# Reading a nanobody's interface with a molybdenum-pterin-binding protein

The target, a bacterial molybdenum-pterin-binding protein: MIEAKISFINSHEGINLIEFTNEIQKFYMLSLELDENIKIHQKVNLSFKSTECLIHKERLNTSFINEFYVKIEAIFQGKIITIVRVKNEFCIFEAQISTKAFNNLNLTTNECIYVYINPSSLFIKEYLC

The starting nanobody: QVQLQESGGGLVQAGGSLRLSCTASGRTSSIYAMGWFRQAPGKDREFVAAIILSLGLTDNAGSVKGRFTISRDNAKNTVYLQMNSLKPEDTAVYYCAAEENPDGFSLLDYDYWGQGTQVTVSS

Predicted starting complex, target first:
């Protein structure tokens, strides 16, 4: 769960790019809807699906502009699917990747890595007071 | 609400084996993962092993890798810790813990804890 607040809304013809901040970094969500609760300064909890994580050991310049620098806390390796639990100062989450990709990346516990989330995959889980 | 009950602790000689059990009761459908932690006198609680119940995928601490195996029986709402090649340094109180089903976030700490079972390994 990532607590943040709405800091900017860029809209054109019903397509919205919403910017959030948690005072450490910014986050971006693509939305085709603006309900009445989407306003500057609105506090939210942000979320994304574990299957939508792009993982790399080094920083990338990529279209997945939501960047998380995180430490690997646990690795649940299966034959086909591997779940990687990661953590930093403001979040903890799991990334579900193929075991083929896991082996290619040579990930180990306690290693620091980058996780990228597409703006279209980020969503508001709940609005906060 | 979830309650956890450990069993299977005791006294064992070095090189021996024990099998711990932890049975969950109450609202068990909300449990995502279960694990084992241990605490020796005067030390911090440390992670031993965990299992994701739906997938059966496991993670083990480096200190017990190759010696301890976590497994599950979902029909009985039970996880097991098979402890082989026991050493005196494995002596601790072993706690079962359970973590509720997150939406890919909020895995900061285990939500439910058992009361613990003593494992003593004599030389």
């Amino acid at each position: 769960m990532i607590e943040a607040k709405i800091s900017f809304i860029n809209s054109h013809e019903g397509i919205n790019l919403i910017e959030f901040t948690n005072e450490i970094q910014k986050f971006y969500m693509l939305s085709l809807e603006l309900d009445e609760n989407i306003k500057i300064h609105q506090k939210v909890n942000l979320s994304f699906k574990s299957t939508e994580c792009l993982i790399h050991k080094e920083r990338l310049n990529t279209s997945f502009i939501n960047e998380f620098y995180v430490k690997i806390e646990a690795i649940f390796q299966g034959k086909i699917i591997t779940i990687v639990r990661v953590k930093n100062e403001f979040c903890i989450f799991e990334a579900q990747i193929s075991t083929k990709a896991f082996n290619n990346l040579n990930l180990t516990t306690n290693e620091c890595i980058y996780v990228y989330i597409n703006p279209s995959s980020l969503f508001i889980k709940e609005y906060l007071c | 609400q979830v309650q956890l009950q450990e069993s299977g602790g005791g006294l064992v000689q070095a090189g021996g084996s024990l099998r711990l059990s932890c049975t969950a009761s109450g609202r068990t459908s909300s449990i995502y993962a279960m694990g084992w932690f241990r605490q020796a006198p005067g030390k911090d609680r440390e992670f031993v092993a965990a299992i994701i119940l739906s997938l059966g995928l496991t993670d083990n601490a480096g200190s017990v890798k190759g010696r301890f195996t976590i497994s599950r029986d979902n029909a009985k709402n039970t996880v097991y810790l098979q402890m082989n090649s026991l050493k005196p340094e494995d002596t601790a109180v072993y706690y079962c813990a359970a973590e509720e089903n997150p939406d890919g976030f909020s895995l900061l700490d285990y939500d439910y804890w058992g009361q613990g079972t003593q494992v003593t390994v004599s030389s």

The site lay mostly on the target's β-strands, where the hydrophobic Phe76, Ile83 and Ile92 sat among the charged Arg85, Lys87, Glu94 and Lys125. The nanobody's CDR2 gathered around Phe76, CDR1 reached Glu94, and CDR3 touched Met1, Arg85, Ile92 and Lys125. Residues are numbered sequentially along each chain, without an antibody scheme.

All structures and outcomes here were predicted by computation, and none was measured.

## 1. E99L

This CDR3 mutant was expected to be a weaker binder than the starting design. The binder's Glu99 had formed a salt bridge with the target's Arg85, and with leucine there the complex could not be modelled reliably. Leaving the arginine without its counter-charge was the likely cost.

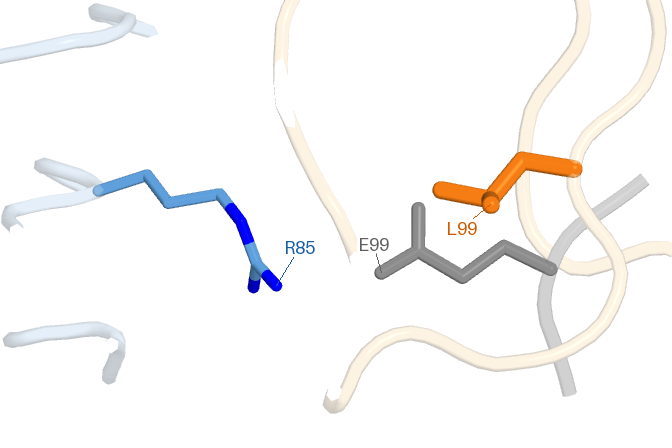
E99L beside the target's Arg85, with the old side chain in gray, the new one in orange and the target residue in blue. These views use one predicted model apiece and draw its polar contacts as dashes; the text goes by what most predictions agree on, which may be fewer bonds.

## 2. L108R

L108R also lowered the expected binding strength. Leu108 in CDR3 had rested against the target's Ile92, whereas the arginine mutant found no convincing placement. An added positive charge may have been unwelcome on a target surface already bearing Arg85 and Lys87.

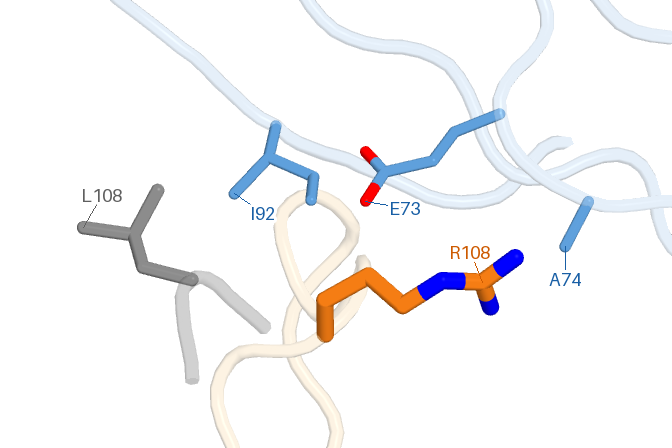
L108R laid onto the earlier design's pose, with the target's Glu73, Ala74 and Ile92.

## 3. D103P

The prediction for D103P was a weaker binder, so the starting design stayed in place. Asp103 in CDR3 had lain against the target's Lys125 and formed a salt bridge with it, and the swap left the binding mode uncertain. Proline removes the charge and restricts the backbone, and either could have mattered.

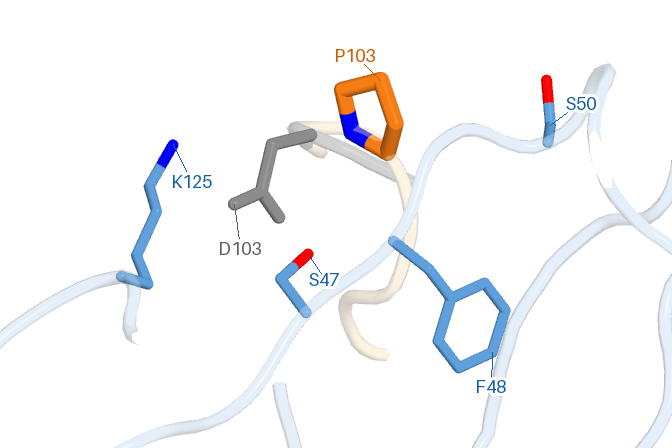
D103P with the target's Ser47, Phe48, Ser50 and Lys125.

## 4. P102R+L107S

Together, P102R+L107S were expected to make a stronger binder, which became the best design so far. The two CDR3 side chains explained little: position 102 had no consistent target contact as proline or arginine, and position 107 only grazed the target's Ile92 before and after.

The gain appeared next door, where the binder's Ser106 acquired a main-chain hydrogen bond to the backbone of Ile92. The loop may have settled better against that strand, though neither swap could be credited alone.

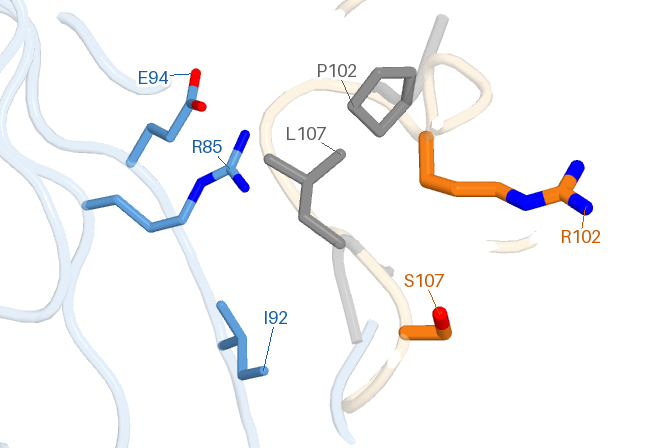
P102R+L107S with the target's Arg85, Ile92 and Glu94.

## 5. I52F+D59F

A much weaker binder than the new best design was expected from I52F+D59F. In CDR2, Ile52 had packed against the target's Phe76 and Ile83, and Asp59 against Ala74, Ile75 and Phe76. The double mutant had no dependable pose. Two added rings may have overfilled a close-fitting patch, although either might have done the damage.

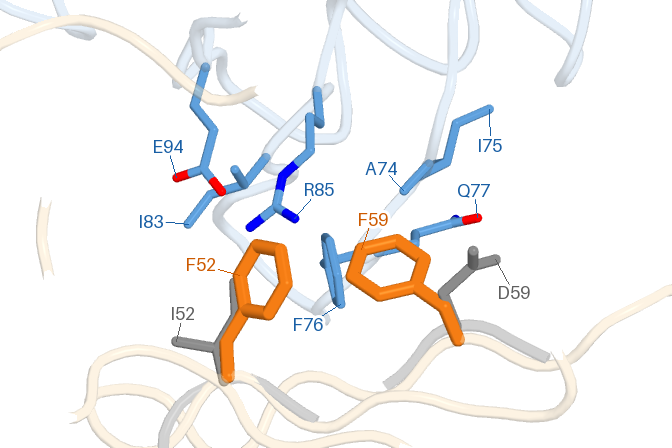
I52F+D59F superposed on the earlier design's pose, with target residues including Ala74, Ile75, Phe76 and Ile83.

## 6. L57E

With L57E, predicted binding fell sharply. Leu57 in CDR2 had helped cover the target's Phe76, and the glutamate mutant could not be placed with confidence. A carboxylate is costly to strip of water, which probably made it a poor partner for that ring.

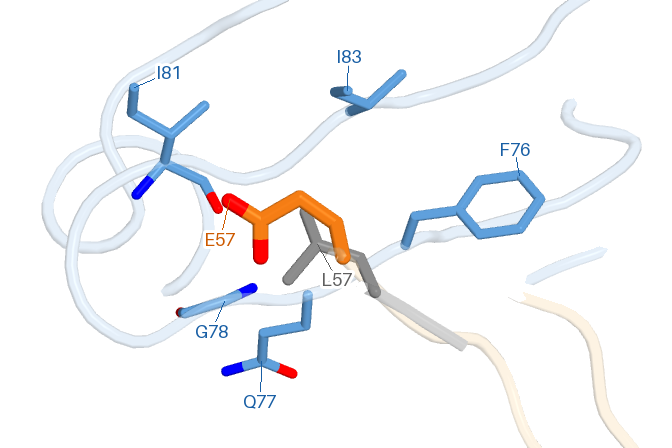
L57E with the target's Phe76, Gln77, Gly78, Ile81 and Ile83.

## 7. Y32G

The Y32G mutant was expected to be a far weaker binder. Tyr32 in CDR1 had both hydrogen-bonded to the target's Glu94 and leaned against it. Glycine has no side chain for either job, which plausibly explained why no well-defined complex emerged.

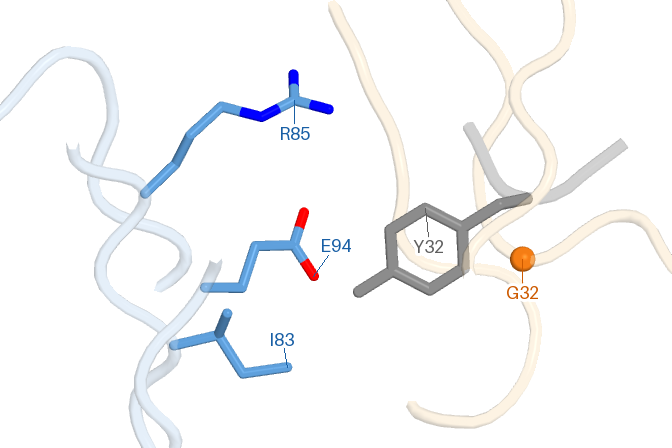
Y32G with the target's Ile83, Arg85 and Glu94.

## 8. F105Y

F105Y gave what was expected to be a weaker binder. In the best design so far, Phe105 of CDR3 nestled among the target's Met1, Ile2, Ser47, Phe48 and Phe93. Tyrosine held no stable contact there. The binder also lost Asp103's salt bridge to Lys125 and Ser106's backbone bond to Ile92, suggesting that a hydroxyl in this largely apolar pocket disturbed the surrounding loop.

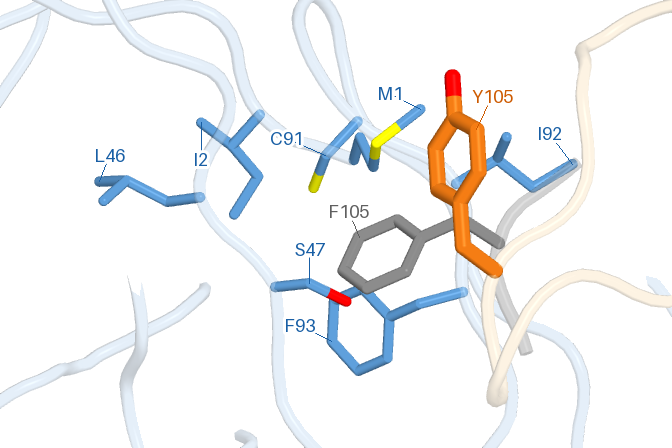
F105Y with target residues including Met1, Ile2, Ser47 and Phe93.

## 9. E99L

Made this time on the P102R+L107S background, E99L was expected to yield a much weaker binder. The binder's Glu99 still paired with the target's Arg85, though it also lay near the like-charged Glu94. Leucine again left the pose unresolved, so any relief of repulsion apparently did not repay the lost salt bridge.

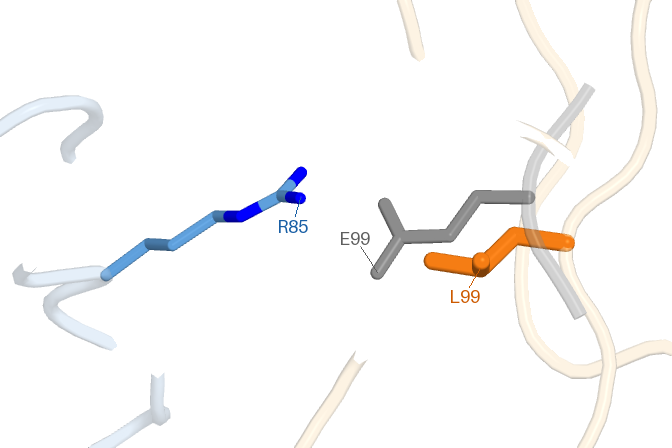
E99L with the target's Arg85.

## 10. L57F+T58L

The CDR2 pair L57F+T58L was predicted to bind far more weakly. Leu57 had sat against the target's Phe76, while Thr58 only brushed Ile75, Phe76 and Gln77. No trustworthy pose was found for the mutant. Crowding around Phe76 was one possible cause, but the two swaps could not be separated.

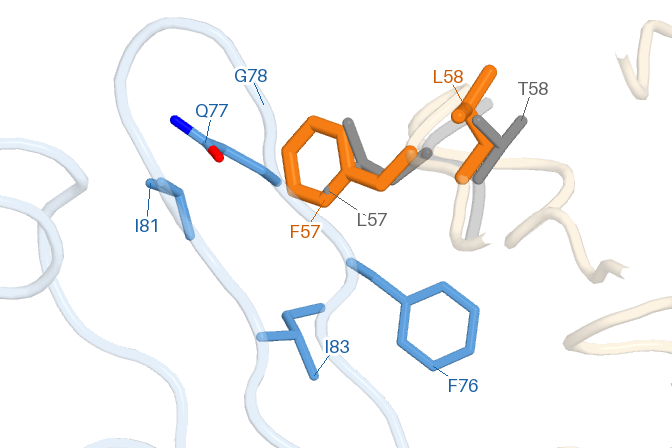
L57F+T58L with the target's Phe76, Gln77, Gly78, Ile81 and Ile83.

## 11. I52H

For I52H, the expectation was a much weaker binder. The binder's Ile52 had contacted the target's Phe76 and Ile83, and histidine left no clear binding mode. A flat, polar ring seemed a poor substitute for a branched aliphatic side chain on this hydrophobic patch.

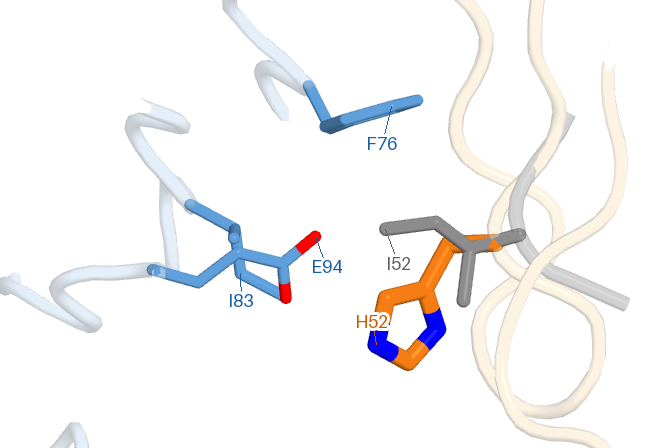
I52H with the target's Phe76, Ile83 and Glu94.

## 12. D103W+F105S

Expected binding dropped steeply with D103W+F105S. The swaps removed both the acid that paired with the target's Lys125 and the ring that occupied its pocket by Phe48 and Phe93. The nanobody's position became uncertain, presumably because CDR3 had lost those anchors, though the share of each was unknown.

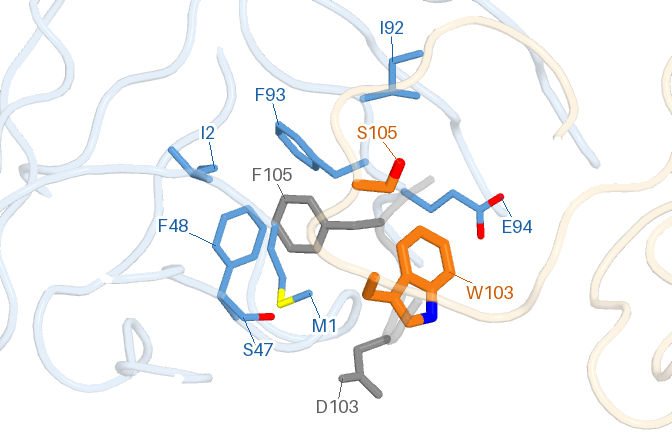
D103W+F105S overlaid on the earlier design's pose, with target residues including Met1, Ile2, Phe48 and Phe93.

## 13. S106M

S106M was expected to be a far stronger binder, and the swap joined P102R+L107S in the best design so far. Ser106 in CDR3 had offered only its backbone hydrogen bond to the target's Ile92. Methionine kept that bond and added packing against Arg85, Ile92 and Glu94, while the binder's Phe105 picked up the target's Cys91.

Arginine and glutamate have aliphatic stems beneath their charged tips. A long, flexible methionine could probably cover these along with Ile92, burying surface beyond the reach of serine.

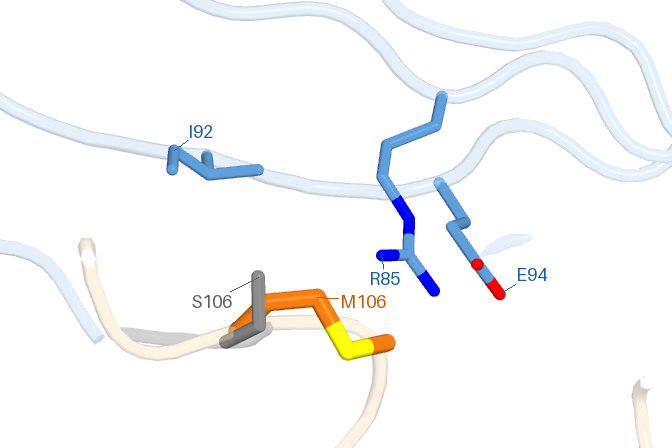
S106M with the target's Arg85, Ile92 and Glu94.

## 14. Y32R

Against that new best design, Y32R was expected to be a much weaker binder. Arginine made a salt bridge with the target's Glu94, replacing the hydrogen bond and packing of the binder's Tyr32. Taken with Y32G, this suggested that the tyrosine's fit mattered more than a complementary charge.

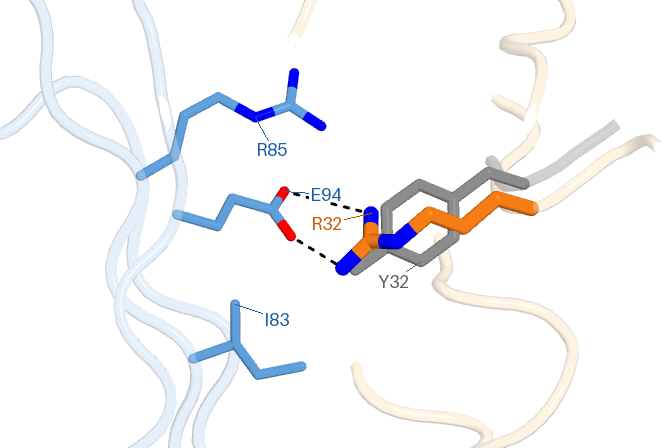
Y32R with the target's Ile83, Arg85 and Glu94.

## 15. L57G+G104S

Far weaker binding was predicted for L57G+G104S. The binder's Leu57 had packed against the target's Phe76, Gln77 and Gly78, which glycine scarcely reached, and its Asp59 lost touch with the target's Ala74.

There were new contacts too. In CDR3, Ser104 retained Gly104's backbone bond to the target's Glu94, hydrogen-bonded to the Phe48 backbone and touched Ser50. In CDR2, Leu55 met the target's Ile81, and Thr58 formed a backbone bond with Gln77. Losing the leucine may have outweighed all this, but a cost from serine at 104 could not be excluded.

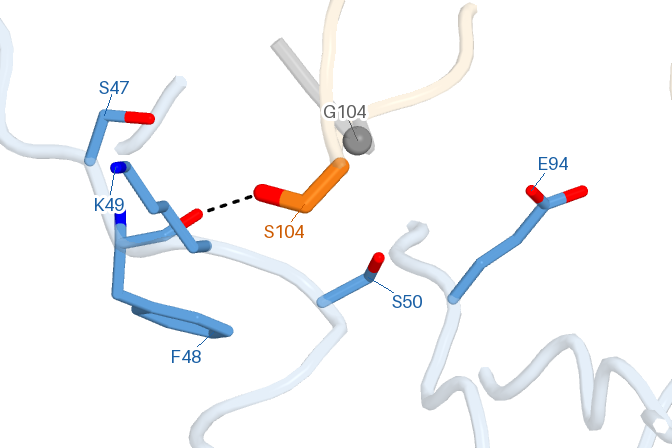
G104S with the target's Ser47, Phe48, Lys49, Ser50 and Glu94.

## 16. F105S

On its own, F105S was expected to produce a far weaker binder. Phe105 had engaged the target's Met1, Ile2, Ser47, Phe48, Cys91 and Phe93, and serine made no lasting contact. The binder's Gly104 and Met106 lost their backbone bonds to Glu94 and Ile92, and Met106 came away from Arg85. As with F105Y, the phenyl ring appeared to be what held its neighbours against the target.

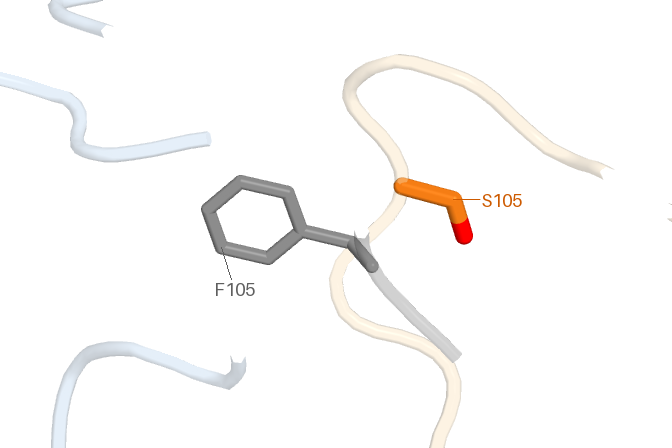
F105S, with the old binder laid onto the new pose and no target residue near enough to draw.

## 17. L108D

A stronger binder was expected from L108D, and the swap was kept. This CDR3 position traded leucine's packing on the target's Ile92 for a salt bridge with Lys87. The trade apparently more than covered two lost contacts, those of the binder's Leu57 with Gly78 and its Phe105 with Cys91. It also fitted L108R, which had put the opposite charge at the same position.

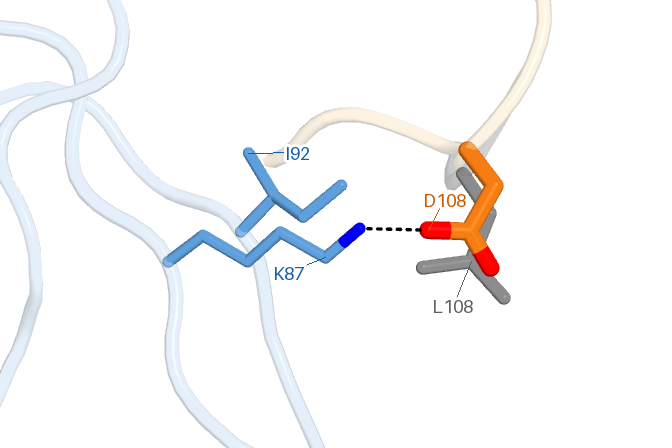
L108D with the target's Lys87 and Ile92.

## The final design

The best design overall carried P102R+S106M+L107S+L108D: QVQLQESGGGLVQAGGSLRLSCTASGRTSSIYAMGWFRQAPGKDREFVAAIILSLGLTDNAGSVKGRFTISRDNAKNTVYLQMNSLKPEDTAVYYCAAEENRDGFMSDDYDYWGQGTQVTVSS

It was expected to be a far stronger binder than the starting nanobody, and its interface was modelled with confidence.

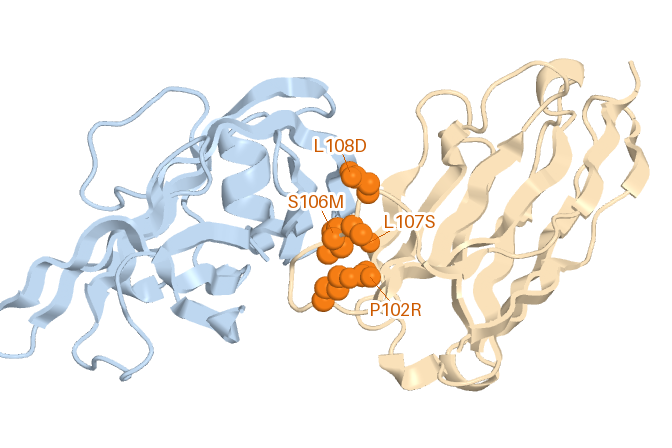
The whole final complex, with the target in pale blue, the binder in pale orange and the side chains that differ from the start as orange spheres.

## What this target wants from a binder

The predictions favored a CDR3 anchored by Phe105 in the pocket formed by the target's Met1, Ile2, Ser47, Phe48 and Phe93, with backbone hydrogen bonds from Gly104 to Glu94 and from residue 106 to Ile92. At 106, the long apolar side chain of methionine did much better than serine. Around this core they favored acids facing the target's bases: Glu99 with Arg85, Asp103 with Lys125, and Asp108 with Lys87. The binder's Arg102 and Ser107 helped as a pair, probably indirectly.

Outside CDR3, they favored keeping Tyr32 against the target's Glu94, and the aliphatic Ile52 and Leu57 over its Phe76 and Ile83, flanked by the binder's Ala50 and Asp59.

They argued against polar side chains at binder positions 52 and 57, a hydroxyl or small residue at 105, glycine or arginine at 32, a positive charge at 108, and losing the acids at 99 and 103. Extra bulk in CDR2 and glycine at 57 also fared poorly, though only in paired swaps. New hydrogen bonds or salt bridges did not rescue predicted binding in mutants that gave up Tyr32 or Leu57.